# Shaping a minibinder against phosphoserine phosphatase 1

The starting design is a 63-residue minibinder that lays two helices and a C-terminal tail against its target, bacterial phosphoserine phosphatase 1.

Target sequence: MIFLLRHAESLWNREFSAWRVDPGLPDPPLTEVGRRQAAALAERLRRERPRRVLVSPYRRSIETGLVLAEVCGAELAVEPLLRERCAFSCDIGTPASELRRQYPGLALDGLPEVWWGGLVESDSSLERRCRELLRSLHRHEAGRVLVLVSHWGFVRALTGHRLDNAGMLCTDWQSLERGEWWSA

Starting binder: MLSKEERKELFLKNLEIQYKIIDERVETGQLTAEEGKKLKKDIVKAVEEYFLLNDDDFDFLDR

Predicted starting complex, target first:
């Protein structure tokens, strides 16, 4: 089984939801509501016994995944291919050197200082990145129970689904090859 | 729901916000001047690609 998530509510999501105006908050952390959403997801996923939780280098994804990995007893790893399609201030990343200071136990050694994508990731570029993720999963993770903590734009490009914060989709390794995802 | 024109205006406004944040990060030393310059160059390429070369409807802004 593979579980694909949109990260839990961040400060940016809360402010944007209220006014639909970009609040200018780069790489925001989770809200208290977001932390409760992550805890609820973790309880739902615990019985699935995930082997690994893969997160993007965005703080909102890392923080969601840290809750999941702790509750489920899973290994946490950073997968830059899961990053959002940049469009808003929240999609401006935190430089890798600062992420290493903020999360000293997290393996970030291969992450470039400026790792977030350009603001012009085209539809075709995003589709190629989705295919690259799938190839990487088949090569390195095949047959495992995985949790992927990603973002609205990436999930839409990969699956066609538009997820709310803390939204979840499921597939299995056989159905993944057919591009089939369903709600859990 | 935003119209196609409203999405284009939001895209441009988002770029202005990003310029400001990049400048602040260079000023505080979170980014080097070279890193800031590269990010701004990528933004210029974004504007050229989405307005001049691609007729996208910007529906990725429906987040």
């Amino acid at each position: 089984m593979i579980f694909l998530l949109r990260h839990a509510e961040s400060l940016w999501n809360r402010e944007f939801s209220a006014w639909r105006v970009d609040p200018g908050l780069p790489d925001p952390p989770l809200t208290e509501v977001g932390r409760r959403q992550a805890a609820a997801l973790a309880e739902r996923l615990r019985r699935e016994r995930p082997r690994r939780v893969l997160v993007s280098p965005y703080r909102r994804s890392i923080e969601t995944g840290l809750v999941l990995a702790e509750v489920c007893g899973a290994e946490l790893a950073v997968e830059p291919l899961l990053r959002e399609r940049c469009a808003f201030s929240c999609d401006i990343g935190t430089p890798a050197s600062e992420l290493r200071r903020q999360y000293p136990g997290l393996a970030l050694d291969g992450l470039p200082e400026v790792w977030w994508g350009g603001l012009v990731e085209s539809d075709s570029s995003l589709e190629r990145r989705c295919r690259e993720l799938l190839r990487s999963l088949h090569r390195h993770e095949a047959g495992r129970v995985l949790v992927l903590v990603s973002h609205w734009g990436f999930v839409r490009a990969l699956t066609g689904h538009r997820l709310d914060n803390a939204g979840m989709l499921c597939t299995d390794w056989q159905s993944l090859e057919r591009g089939e995802w369903w709600s859990a | 729901m935003l119209s196609k024109e409203e999405r284009k205006e939001l895209f441009l406004k988002n770029l202005e916000i990003q310029y400001k944040i990049i400048d602040e990060r260079v000023e505080t030393g979170q980014l080097t001047a070279e890193e800031g310059k590269k990010l701004k160059k990528d933004i210029v390429k974004a504007v050229e690609e989405y307005f001049l070369l691609n007729d996208d409807d910007f529906d990725f802004l429906d987040r």

Helix 1 lies along target loops bearing D22, F88 and I92, while helix 2 follows the target loop from V114 to V120. The acidic tail reaches toward target R156 and R162 and ends in the binder's own arginine, R63.

All structures here, and all verdicts on whether binding rises, falls or holds, are computed rather than measured. Each variant is made from the current lead, the best design so far, and mutations always refer to the binder.

## Helix 2 and the tail

The first variant is A46E/D62Y. Binder A46 rests against target V120, while D62 lies on target W152 and forms a salt bridge with target R162. Set against the starting design, this variant is predicted to be a weaker binder. The modelling cannot place it reliably, so there are no new contacts to read. Losing the salt bridge is a plausible cost, but the mutations are not separated here.

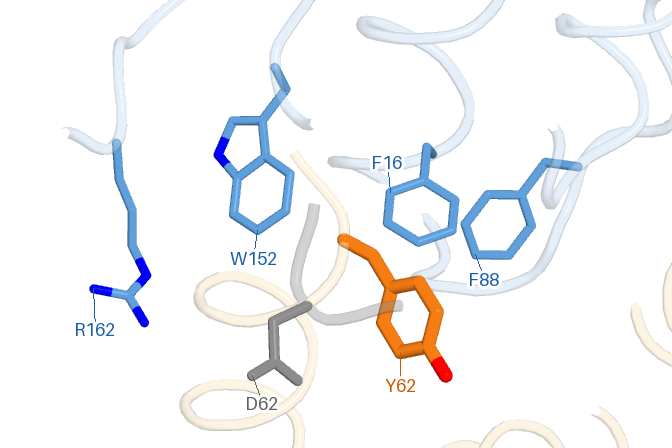
D62Y near target F16, F88, W152 and R162, with the old side chain gray, the new one orange and target residues blue. Here and below, any dashes link polar atoms that lie close in one sampled model; the discussion ignores those that don't recur across predictions.

L39A/Y50W changes helix 2. L39 touches target V114 and W116, and Y50 touches target V120 while hydrogen bonding to target R85 and the E121 backbone. When you put this pair into the binder, predicted affinity falls. No dependable pose emerges. Alanine may remove useful nonpolar surface, and tryptophan is bulkier than tyrosine and lacks its hydroxyl; either could matter.

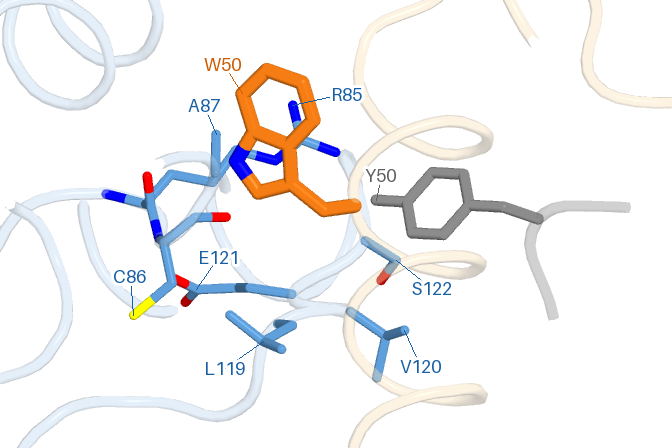
Y50W, laid onto the earlier design's pose, near target R85, V120 and E121.

N54E alters a loop residue with no consistent target contact. In the predictions, it appears to have no real effect on binding, and it is not kept. The glutamate hydrogen bonds to the backbone of target D123, but it also brings like charges together, so the effects may cancel.

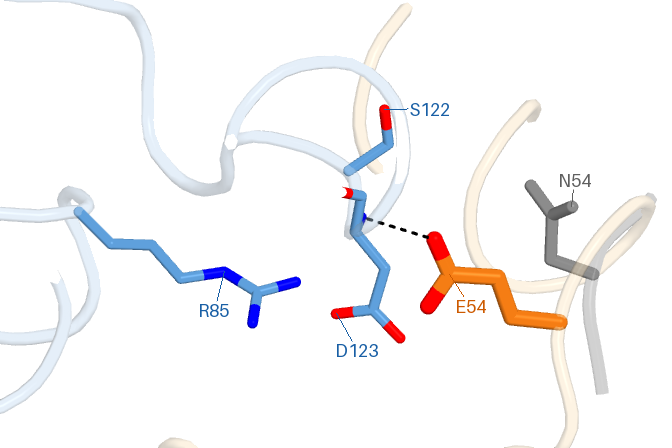
N54E beside target R85, S122 and D123.

E35D shortens an acidic side chain on helix 2 that touches target V114. Here's my read on E35D: probably a gain in predicted affinity. Aspartate touches the same valine, so the contacts do not explain the improvement. This variant becomes the current lead.

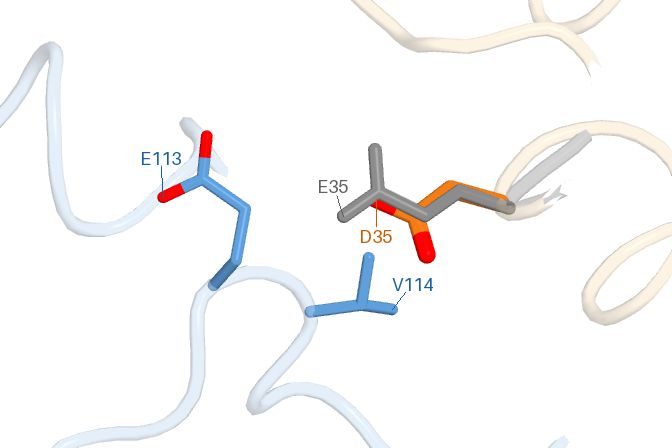
E35D beside target E113 and V114.

## The helices and the tail's charged contacts

Next comes R25M/Y50H/D59E. In the current lead, R25 hydrogen bonds to the backbone of target G93, Y50 now lacks a persistent contact, and D59 pairs with target R156. Carrying these mutations, the design is expected to be a far stronger binder, and it becomes the current lead.

M25 settles against target I92 and P95, a nonpolar patch that should suit methionine. H50 hydrogen bonds to the backbone of target L119. E59, longer than the aspartate it replaces, reaches target R162 as well as R156, and binder D56 gains a salt bridge to target R85. Better packing and charge pairing may both contribute, but no single mutation can take the credit.

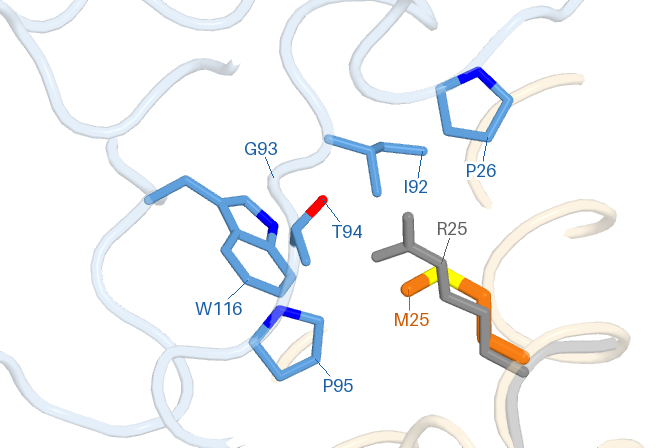
R25M near target I92, G93 and P95.

In L10M/E59I/L61R, both original leucines touch target F88, and E59 bridges target R156 and R162. With these mutations, the binder is predicted to grip the target far worse. The pose shifts: M10 meets target F16, I59 only grazes target W152, and R61 pairs with target E84 and D91 while lying against F88 and W152. The salt bridges from binder positions 56 and 59 disappear. The new charge pairs apparently fail to repay the disruption of the old ones.

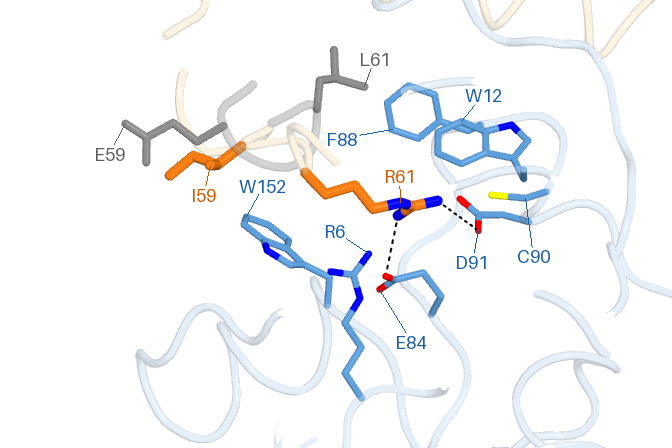
L61R and E59I near target E84, F88, D91 and W152, with the old binder laid onto the new pose.

K45Q/R63K changes helix 2 and the terminus. K45 touches target V120. R63 sits against target F88 and W152, near the like-charged target R60; it forms salt bridges with target E84 and D91 and hydrogen bonds to target R20 and the R85 backbone. The variant, set against the current lead, is a far weaker binder by prediction.

Q45 makes no lasting contact. K63 keeps much of the arginine's surroundings and adds target W12, but loses target D91 and the R85 backbone. Binder N14 and D56 also lose polar contacts. A likely factor is that lysine's amine cannot reproduce the hydrogen bonding of arginine's broad guanidinium group, although K45Q may share the blame.

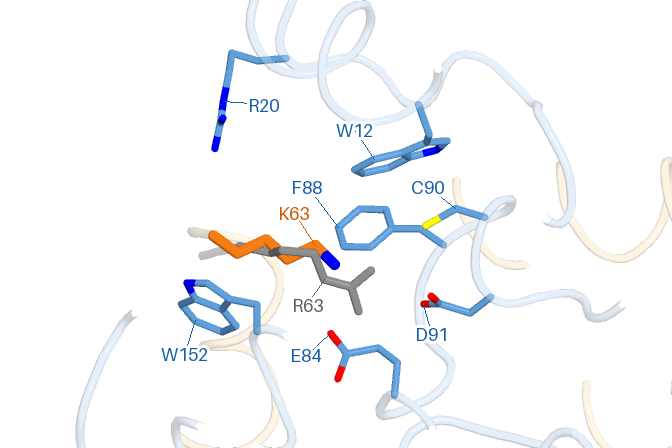
R63K among target W12, E84, F88, D91 and W152.

## Around target F88, V114 and L119

L10M/I43M replaces a leucine that touches target F88 and an isoleucine that just brushes target L119. When you put these methionines into the binder, computed affinity rises, making this the current lead. M10 still touches target F88, while M43 has no stable partner. Flexible methionine may fit the aromatic ring better, but the contacts offer no clear explanation.

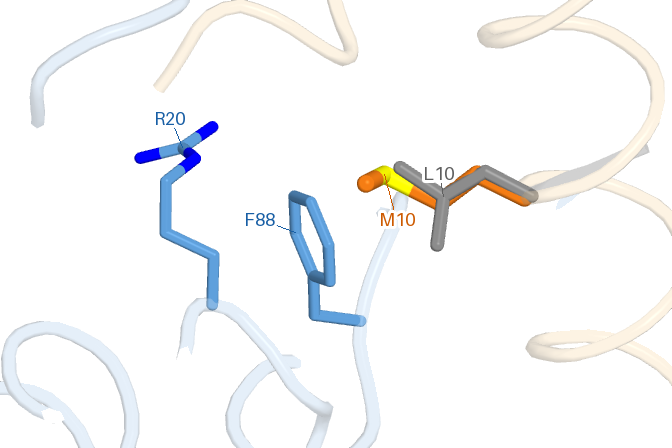
L10M beside target R20 and F88.

L39T/D42L acts on helix 2, where L39 rests on target V114 and D42 skims target V120. In the modelling, the pair appears to impair binding. T39 scarcely reaches target V114, and L42 engages target V120 no more than aspartate did. As with L39A, a shorter side chain may leave that stretch of loop poorly covered.

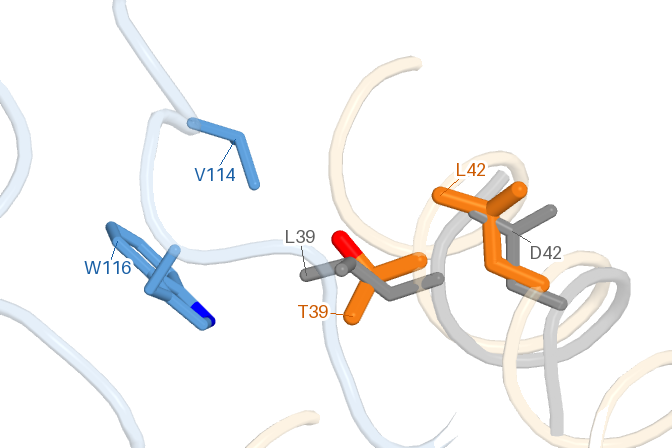
L39T and D42L with target V114 and W116.

S3T/Q18A/F60I spans the binder. S3 has no regular partner, Q18 touches target I92 and L119 and hydrogen bonds to the F88 backbone, and F60 lies against target R85 and A87. My read here: probably a loss in computed affinity. The pose shifts, with T3 and I60 holding no contact and A18 only grazing its neighbors. Binder N14 leaves target A87 and F88 for D22. Losing the glutamine, the aromatic ring or both may let the binder slip.

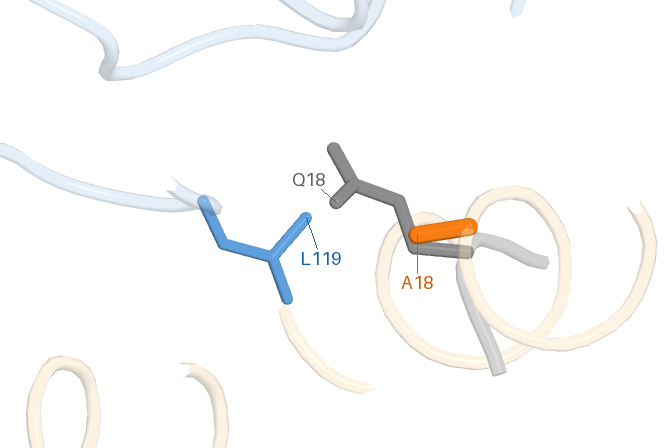
Q18A near target L119, with the old binder laid onto the new pose.

N14L changes an asparagine that touches target F88 and hydrogen bonds to the backbone of target A87. With N14L, the modelled binder grips the target far worse. Leucine retains the contact with target F88 and adds D22, but its side chain cannot hydrogen bond. Because this mutation stands alone, the loss belongs to position 14, and the missing bond is the likeliest cause. Similar size does not make side chains interchangeable.

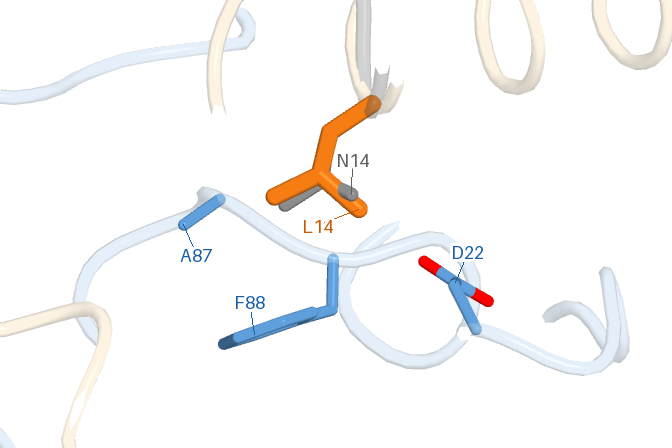
N14L beside target D22, A87 and F88.

## The target's L119–V120 loop and the binder's tail

In A46E/V47A/F60I, the original A46 touches target L119 and V120, V47 has no consistent target contact, and F60 rests on target R85 and A87. Carrying this set, the design is predicted to bind far more weakly than the current lead. E46 keeps only target V120, A47 remains unengaged, and I60 touches target R85, A87 and W152. Binder F11 and Q18 lose target L119. These changes hardly explain so large a drop; the missing ring or poorer packing within the binder may contribute.

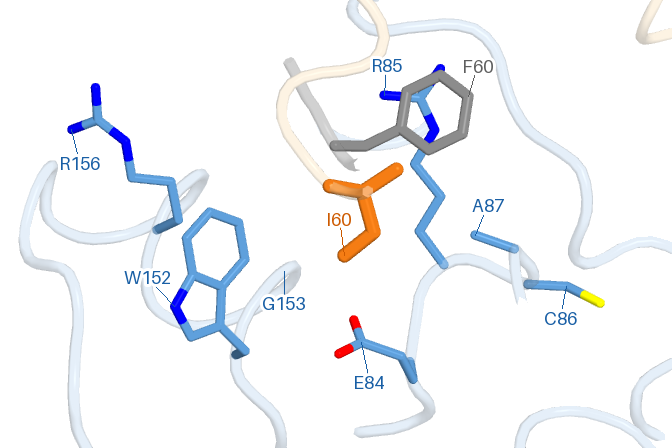
F60I near target R85, A87 and W152.

A46E then appears alone, replacing the alanine against target L119 and V120. Set against the current lead, it is computed to be a roughly equivalent binder and is not kept. Glutamate still touches target V120, and helix 1 adjusts its contacts. This tolerance suggests that the earlier losses involving A46E came from its companion mutations, or from the combinations.

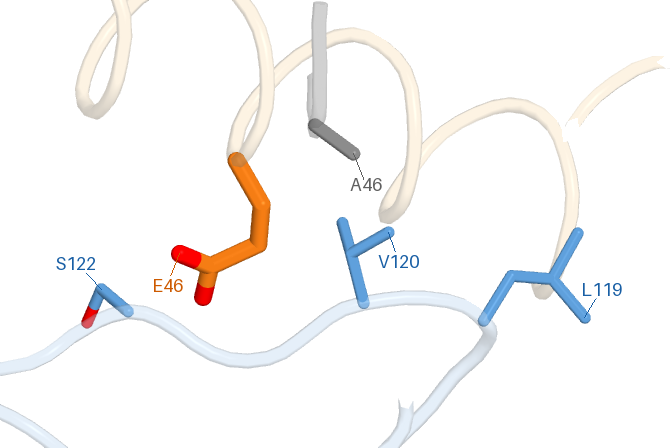
A46E beside target L119, V120 and S122.

F11W/M25R/R63E changes F11, which touches target L119; M25, on target I92 and P95; and R63, paired with target E84 and D91. When you put these into the binder, predicted affinity falls steeply. No trustworthy complex is obtained. Charge reversal beside the target's acidic residues is a natural suspect, though the bulkier tryptophan and the loss of methionine could add to it.

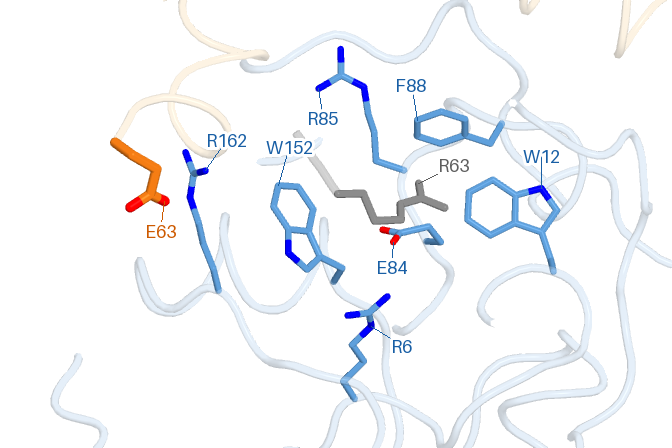
R63E, laid onto the earlier design's pose, near target E84, R85, F88 and W152.

Q18A/L39T revisits Q18, which contacts target I92, L119 and the F88 backbone, and L39, which touches target V114. The pair appears to impair predicted binding. Both smaller residues make only glancing contact, and the glutamine's hydrogen bond is gone. Reach probably matters at these positions, although neither mutation is tested alone.

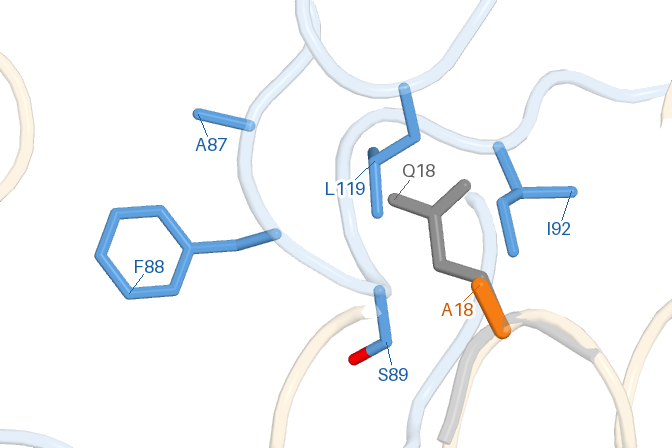
Q18A near target F88, I92 and L119.

F11L replaces the aromatic ring lying against target L119. My read on F11L: probably no real difference in predicted affinity, so the current lead stays. L11 touches target V120 instead, while binder M43 picks up target L119. This nonpolar patch seems to accept more than one packing arrangement.

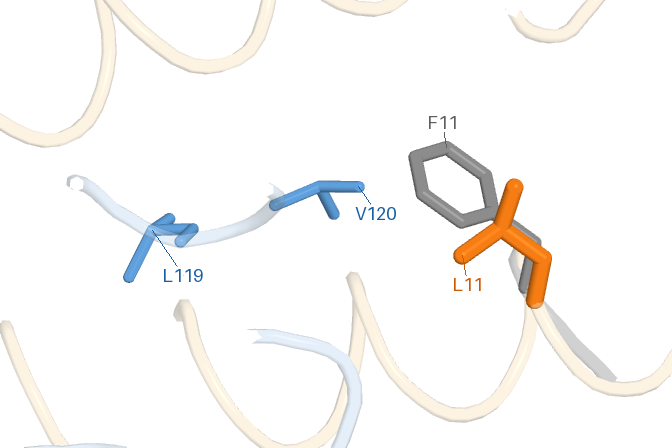
F11L beside target L119 and V120.

## The whole interface

The best design carries L10M/R25M/E35D/I43M/Y50H/D59E. It is predicted to bind far better than the start, with a confidently modelled interface.

Final binder: MLSKEERKEMFLKNLEIQYKIIDEMVETGQLTAEDGKKLKKDMVKAVEEHFLLNDDDFEFLDR

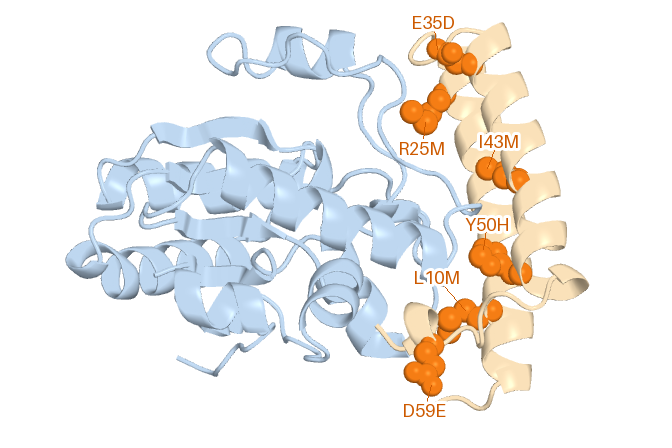
The final complex, with the target pale blue, the binder pale orange and side chains that differ from the start as orange spheres.

On helix 1, the predictions favor amides that hydrogen bond to the target backbone, surrounded by nonpolar side chains. Binder N14 has the clearest support, while the case for Q18 rests on combined mutations. Binder M10 covers target F88, and I21, I22 and M25 gather around target I92. Position 11 accepts phenylalanine or leucine.

On helix 2, they favor aspartate over glutamate at 35 and leucine at 39, both beside target V114. Binder M43 and H50 belong to favorable combinations, and position 46 tolerates alanine or glutamate.

In the tail, they favor matched charges: binder D56 for target R85, E59 for target R156 and R162, D62 for target R162, and R63 for target E84 and D91. Binder F60 and L61 supply nonpolar contact among these pairs. The changes to avoid, on these predictions, are leucine at 14 and, judging from combined mutations, smaller side chains at 18, 39 or 60, removal of the acids at 59 or 62, and replacement of the terminal arginine, even by lysine.